A nanobody against a bacterial nuclear transport factor 2 family protein

A histidine sat on a helix of the target, a bacterial nuclear transport factor 2 family protein, amid hydrophobic and acidic side chains and near a strand with an accessible backbone edge. The binder was a nanobody, numbered here sequentially rather than by an antibody scheme. Nothing was measured in a lab: the structures and the effect of every change were computed.

Target: MTQAEGTQPLDELIEAVHWYFDALYEGDAELFAKVMHPRVRLFSATDEPMVELDLPTYMDIVRNRPSPASRNDPRHDRVLSIEVATPTTAHVRVQDAVLPKMFTDDLTFLRVDGQWKIVSKVWHYVLAEPGAPKV

Starting nanobody: EVQLVESGGGLVQAGGSLRLSCAASGFTVSEYIMTWYRQAPGKEREWVAAIFVDGSTLYADSVKGRFTISRDNSKNTVYLQMNSLKPEDTAVYYCNVYLRSRGRRFERYWGQGTQVTVSS

Predicted structure:
Amino acid sequence: MTQAEGTQPLDELIEAVHWYFDALYEGDAELFAKVMHPRVRLFSATDEPMVELDLPTYMDIVRNRPSPASRNDPRHDRVLSIEVATPTTAHVRVQDAVLPKMFTDDLTFLRVDGQWKIVSKVWHYVLAEPGAPKV
Amino acid sequence: EVQLVESGGGLVQAGGSLRLSCAASGFTVSEYIMTWYRQAPGKEREWVAAIFVDGSTLYADSVKGRFTISRDNSKNTVYLQMNSLKPEDTAVYYCNVYLRSRGRRFERYWGQGTQVTVSS
């Protein structure tokens, strides 16, 4: 470790991932803004037509739904893997929930101005219980 | 109650090997990121290795190729196999997990640490 402190960026990335989990669970738009890049794009093909969102639209959704915390939902947050191939890029695969939806999220991070920010979230969900409405 | 108990540290000559263990209770190690950190005297604590839920791993550049993190889910224990040890590996080694506290936010939990001393 001669020019960049490789361990500090990973610690910050792990922390950002856990801020993402907490933001989702609490429905905390301000915490989301801390971890998501303003130009983030969000995509999913679980439903048809394909969902495509920008940050303002996603934050409206978060603010206008009951949060998992408000329902006292059990937490389902898991960090499946983290890959850090370069000093400024990382890929993180996680699981989380806004019940009855159970998500697998692929998150792409950039390190911008010394901070890890999500620039892409691509997800697929399944329903937690058989027979739950898909919509 | 969450507990992390490190063991397996000791004095070893350069080039030697040690295996550290982190026995966990109060949570299931395979459901969370489990990380080894180390802290040398006068230095900040730094991460060393992580194992993720899918079993994949990541290492600090300074230990890559020499250290291996693994887990034994039946014993709820995480290991750090340290080979080709160097005097610069001398530190207290800690295991760590992010868990949900009694509140609604994740927090880090640490073990007490185990001392590794590498003599030349």

Each step mutated the template, meaning the best nanobody up to that point, and was compared with it.

1. Val53 to Met changed a CDR2 residue that lay against target Arg78, Val79 and Leu80 and made a backbone hydrogen bond with Val79. Computed binding fell sharply, and no reliable complex emerged. The longer methionine may not have fitted where the two backbones met.

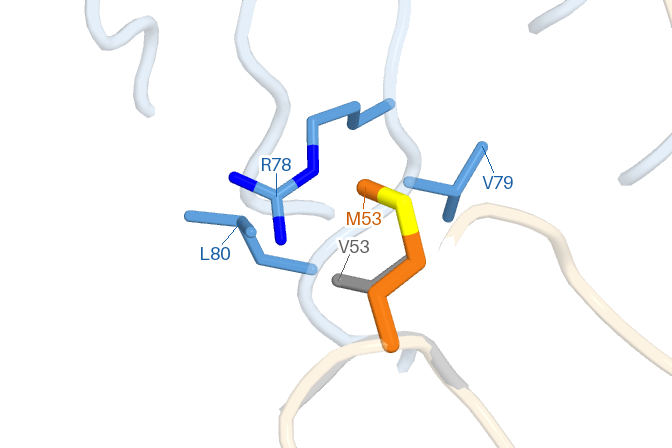
Val53 to Met overlaid on the template's pose near target Arg78, Val79 and Leu80, with the old side chain gray, the new one orange and the target blue. Only one of the repeated predictions is pictured each time, with dashes for its possible hydrogen bonds; the text follows the consensus of the predictions, so the two can differ.

2. Asp54 to Ser altered the neighboring residue, which touched target Leu80 and paired with its backbone. This was predicted to boost binding, and Ser54 entered the template. Serine kept both contacts and added a hydrogen bond to the Leu80 backbone, probably through a hydroxyl that could donate where aspartate could not.

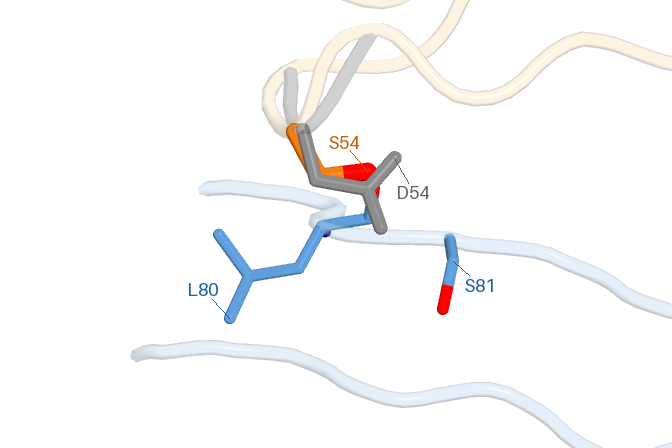
Asp54 to Ser beside target Leu80 and Ser81.

3. Ser54 to Asp came with Leu58 to Asn and Arg104 to Ala. Ser54 had bonded to target Leu80, Leu58 had touched Leu10 and Val84, and Arg104 in CDR3 had formed a salt bridge with Glu26. The variant was expected to be a much weaker binder. The serine's extra bond, the Val84 contact and that bridge all disappeared, although binder Arg105 took up Glu26. Any of these losses could have contributed.

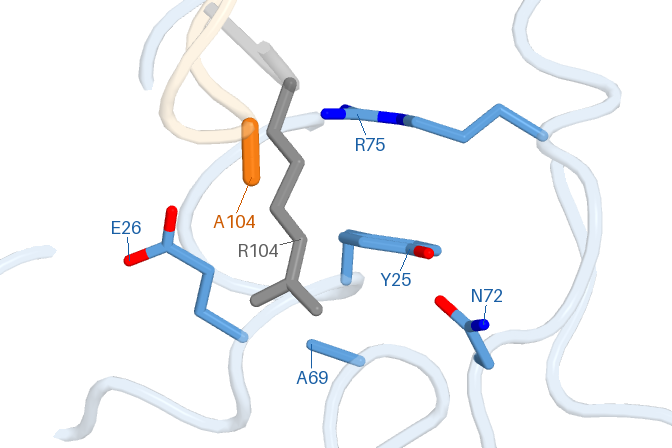
Arg104 to Ala near target Tyr25, Glu26 and Arg75.

4. Ile33 to Phe in CDR1 was paired with Arg104 to Ile. The isoleucine had rested on target Ile14 and Val79, and the arginine had reached Glu26, Ala69 and Arg75. A large predicted loss followed. Phe33 added target His18, while Ile104 made no lasting contact. Crowding by the ring and the missing charge were both plausible causes.

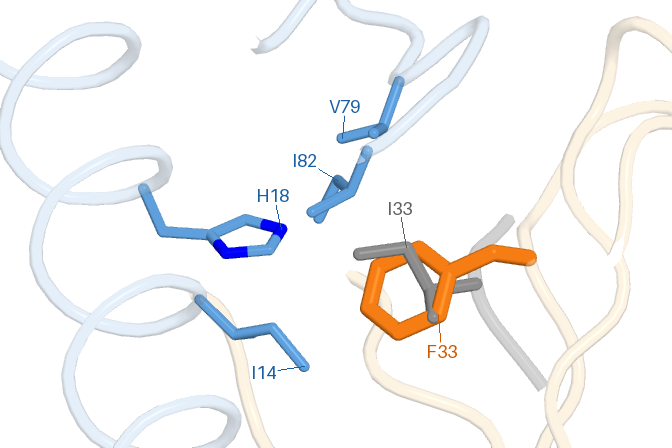
Ile33 to Phe among target Ile14, His18 and Val79.

5. Ser56 to Val and Arg108 to His replaced a CDR2 serine that grazed target Leu80 and Ser81 and a CDR3 arginine that bridged to Asp11. The pair was predicted to be very damaging, and the nanobody could not be placed with confidence. A shorter, mostly neutral histidine would probably serve the aspartate poorly, though the valine might also have mattered.

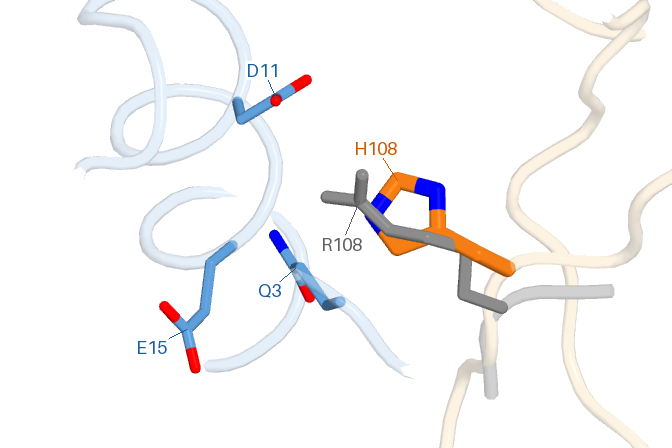
Arg108 to His near target Asp11 and Glu15.

6. Ser54 to Gln, Leu58 to Glu and Tyr98 to Phe changed residues touching target Leu80, Leu10 with Val84, and Ile14 with His18, respectively. Computed binding went far down. Gln54 lacked the serine's extra bond, Glu58 lost Val84, and Phe98 traded Ile14 for Glu15. Placing a charge beside the target's Leu10 may have been costly, but it was not tested alone.

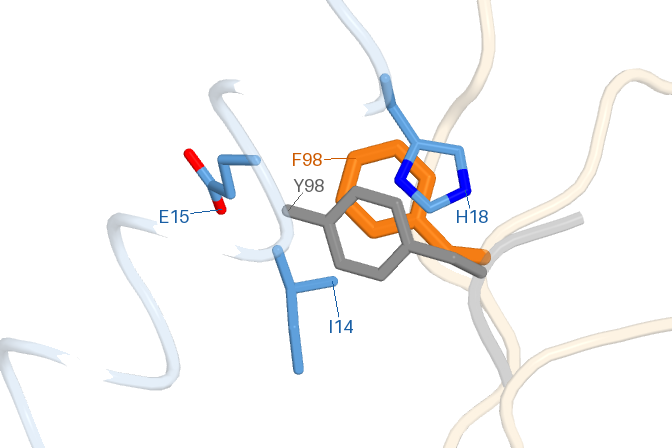
Tyr98 to Phe beside target Ile14, Glu15 and His18.

7. Glu31 to Arg was combined with Arg105 to Asn. The CDR1 glutamate had formed a salt bridge with target Arg78, whereas Arg105 had only brushed Asp22. This was predicted to diminish binding greatly. Arg31 now faced a like charge, Asn105 had no stable contact, and the nanobody shifted, breaking the backbone bond between its Val53 and target Val79. Repulsion likely helped unseat the strand pairing.

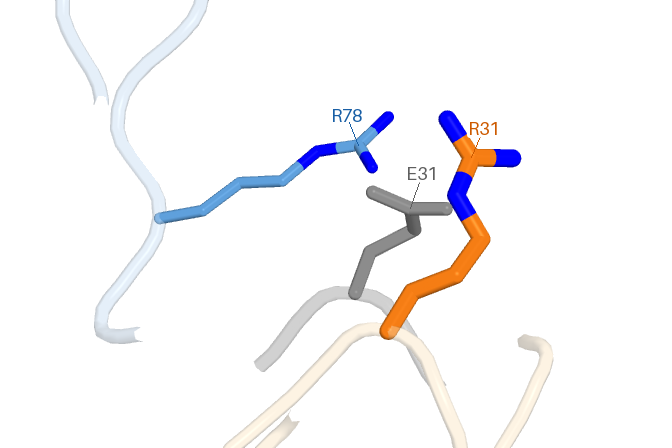
Glu31 to Arg opposite target Arg78.

8. Phe106 to Tyr added a hydroxyl to a CDR3 ring that sat against target His18, Phe21 and Asp77. It was predicted to be tolerated, with no clear gain, so the template stayed. Tyrosine kept that packing and hydrogen bonded to Asp77 and, through its backbone, Asp22. The new bonds may merely have repaid the cost of shedding water.

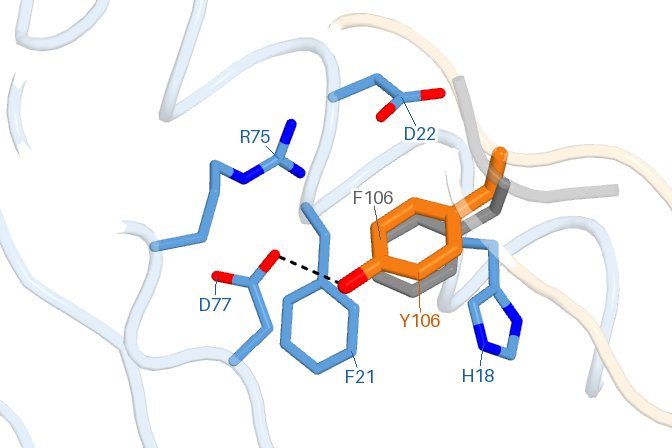
Phe106 to Tyr among target His18, Phe21, Asp22 and Asp77.

9. Ile33 to Val shortened the side chain lying on target Ile14 and Val79. Computed binding was essentially unchanged, and the template was kept. Valine exchanged Ile14 for His18, and binder Phe52 gained a contact with Val79, so small adjustments apparently covered for the missing carbon.

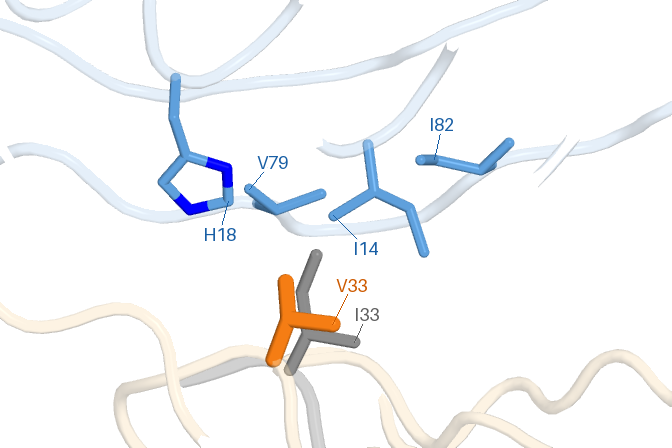
Ile33 to Val near target Ile14, His18 and Val79.

10. Ser56 to Gly, Arg104 to Lys and Arg108 to Lys changed the serine skimming the target strand and the arginines paired with target Glu26 and Asp11. The result was a steep predicted loss. Lys108 still bridged to Asp11, but Lys104 touched Tyr25 instead of Glu26, and Gly56 made no consistent contact. Preserving charge was not enough, perhaps because lysine has less reach or because glycine loosened CDR2.

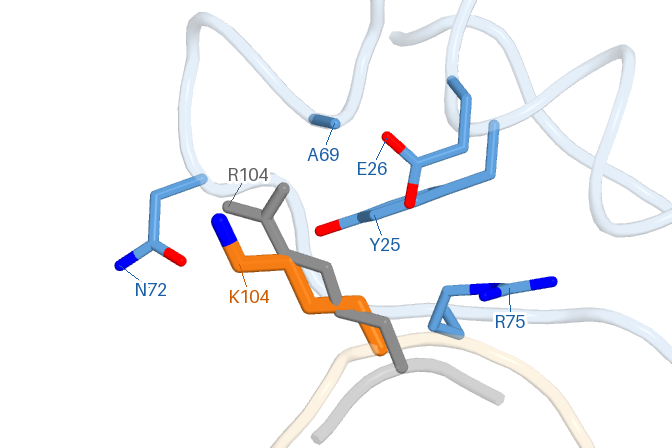
Arg104 to Lys near target Tyr25, Glu26 and Arg75.

11. Tyr98 to Arg, Arg100 to Asp and Phe106 to Arg reworked CDR3. The two rings had shared target His18, and Arg100 had lain against the like-charged Arg75. A far weaker binder was expected, and the pose moved. Arg98 bridged to target Asp11 and Glu15, and Arg106 to Asp77, but Arg106 lost Phe21 and approached Arg75, while Asp100 neared Asp77. New salt bridges apparently could not offset lost aromatic packing and fresh repulsion.

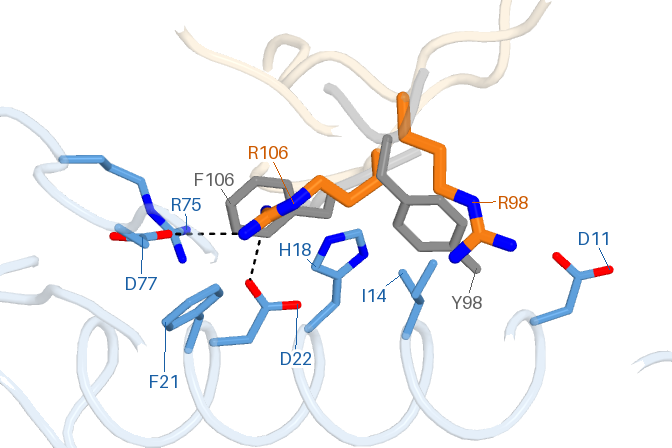
Phe106 to Arg and Tyr98 to Arg near target Asp11, His18, Phe21, Arg75 and Asp77.

12. Phe52 to Trp, Val53 to Leu and Tyr98 to Thr altered contacts with target Ser81 and Ile82, Arg78 through Leu80, and Ile14 and His18, respectively. Predicted binding dropped severely, leaving no trustworthy model of the complex. As in step 1, a longer residue at 53 was suspect, though the other mutations could have shared the blame.

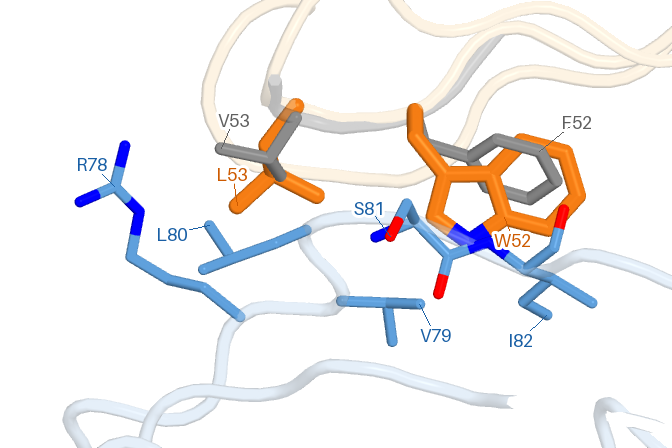
Phe52 to Trp and Val53 to Leu overlaid on the template's pose along target Arg78 through Ile82.

13. Phe52 to Tyr, Ser56 to Tyr and Arg108 to Gly affected two residues facing the target strand around Ser81 and the partner of target Asp11. Together they were predicted to be highly damaging, and no dependable pose was found. Glycine could not form the salt bridge, and the tyrosines may have crowded the strand.

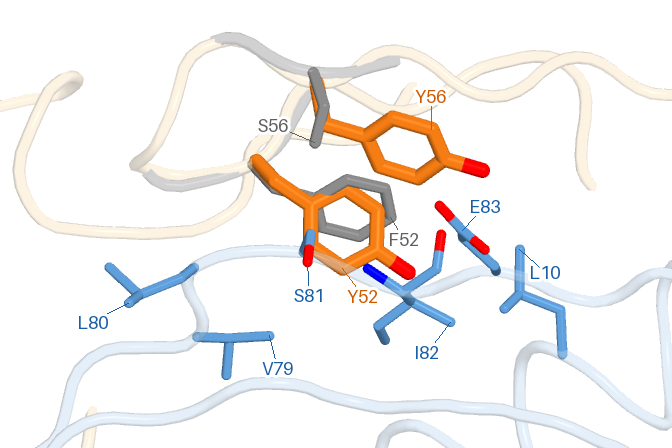
Phe52 to Tyr and Ser56 to Tyr overlaid on the template's pose near target Leu80, Ser81 and Ile82.

14. Ile33 to Val and Phe106 to Tyr returned alongside Gly103 to Ser. Ile33 had touched target Ile14 and Val79, Phe106 had touched His18, Phe21 and Asp77, and Gly103 had no regular partner. Computed binding went up, and all three joined the template. Tyr106 bonded to Asp22 and Asp77 and also reached Arg75, Val33 kept Val79, and Ser103 just grazed Glu26. Since the valine and tyrosine were each neutral alone, the gain probably arose from the serine or from the combination.

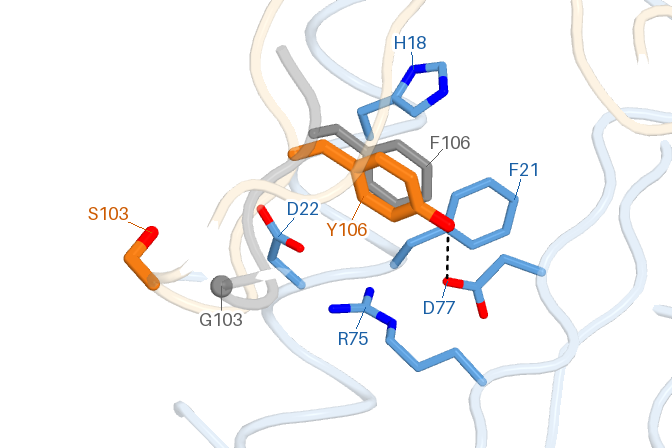
Phe106 to Tyr and Gly103 to Ser, with target His18, Phe21, Asp22, Arg75 and Asp77.

15. Ser54 to Gly removed a side chain that touched target Leu80 and bonded to its backbone. This was predicted to diminish binding. Only the backbone pairing survived, suggesting that a side chain here helped by packing on the leucine or steadying the loop.

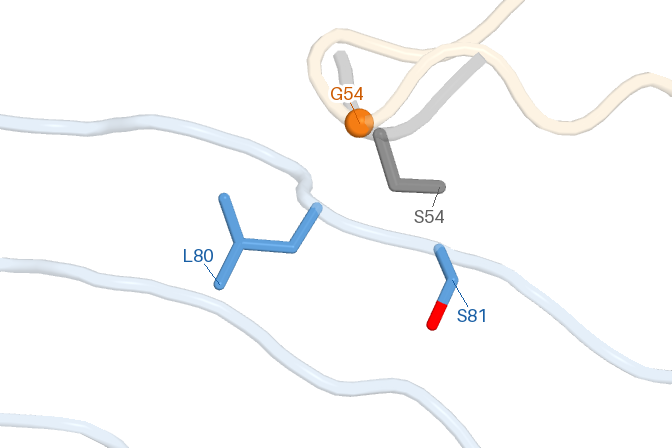
Ser54 to Gly beside target Leu80 and Ser81.

16. Ser54 to Asp was tried with Arg100 to Ala. The serine had bonded to target Leu80, and the arginine had pressed against target Arg75. The pair was predicted to be advantageous and became the template. Asp54 gave up the extra bond, but Ala100 touched Arg75 without repelling it. Binder Ser101 gained a backbone bond to Arg75, Arg102 reached Asn72, and Val53 paired with the Leu80 backbone. Because aspartate had trailed serine in step 2, relief of the charge clash was the likelier cause.

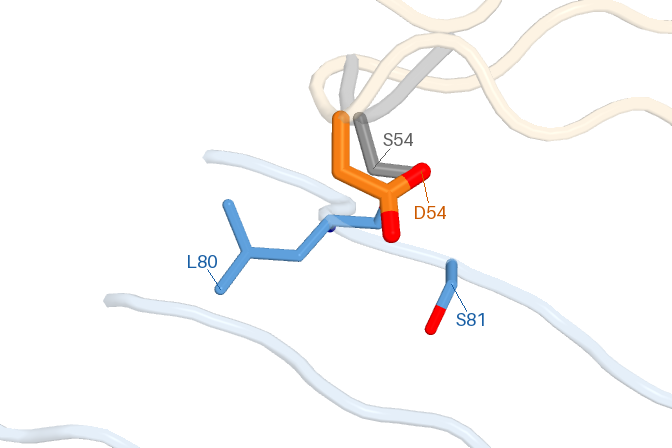
Ser54 to Asp beside target Leu80 and Ser81.

17. Leu58 to Asn, Ala100 to Gly and Ser101 to Pro changed a leucine lightly touching target Leu10, Ile82 and Val84 and two residues contacting target Arg75. Computed binding declined heavily. Asn58 rested on Leu10 and Gly100 made a backbone bond to Arg75, but Pro101 lost the serine's bond, and framework Trp47 lost target Ile14. Proline, which has no backbone NH, may have distorted the loop, though its effect was not isolated.

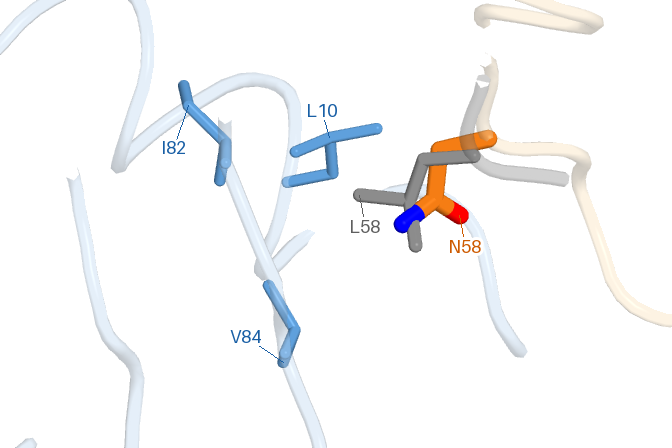
Leu58 to Asn near target Leu10, Ile82 and Val84.

The best design came from step 16 and was expected to be a far stronger binder than the start, with a confidently modelled interface. It carried Ile33 to Val, Arg100 to Ala, Gly103 to Ser and Phe106 to Tyr.

Final nanobody: EVQLVESGGGLVQAGGSLRLSCAASGFTVSEYVMTWYRQAPGKEREWVAAIFVDGSTLYADSVKGRFTISRDNSKNTVYLQMNSLKPEDTAVYYCNVYLASRSRRYERYWGQGTQVTVSS

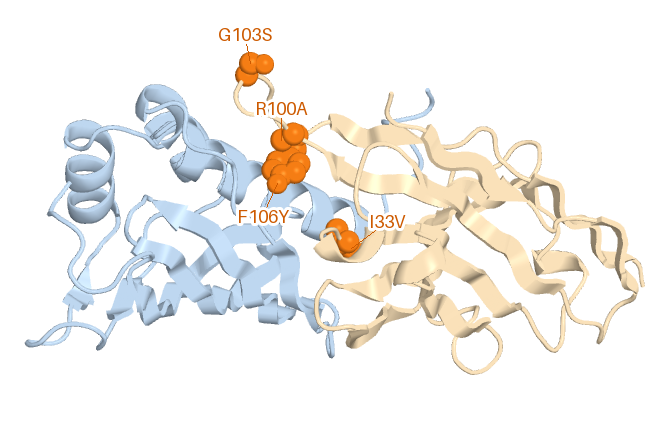
The final complex, with the target pale blue, the nanobody pale orange and side chains differing from the start as orange spheres.

The predictions favored a binder that paired its backbone with target Val79 and Leu80, using a compact valine at 53 and serine or aspartate, rather than glycine, at 54. Around target Ile14, His18, Phe21 and Val79, they favored aromatic rings at binder 98 and 106 and valine or isoleucine at 33. Framework Tyr37 and Trp47 covered the helix near target Asp11, while Phe52 lay on the strand.

At the edges, the favored designs matched charges: binder Glu31 with target Arg78, Arg108 with Asp11, Arg104 and Arg105 near Glu26, and a small neutral alanine at 100 beside Arg75. The predictions argued against like charges facing those target arginines, extra bulk in CDR2, polar replacements for binder Leu58 and substitutions at Arg104 or Arg108, although most of that evidence came from combined mutations.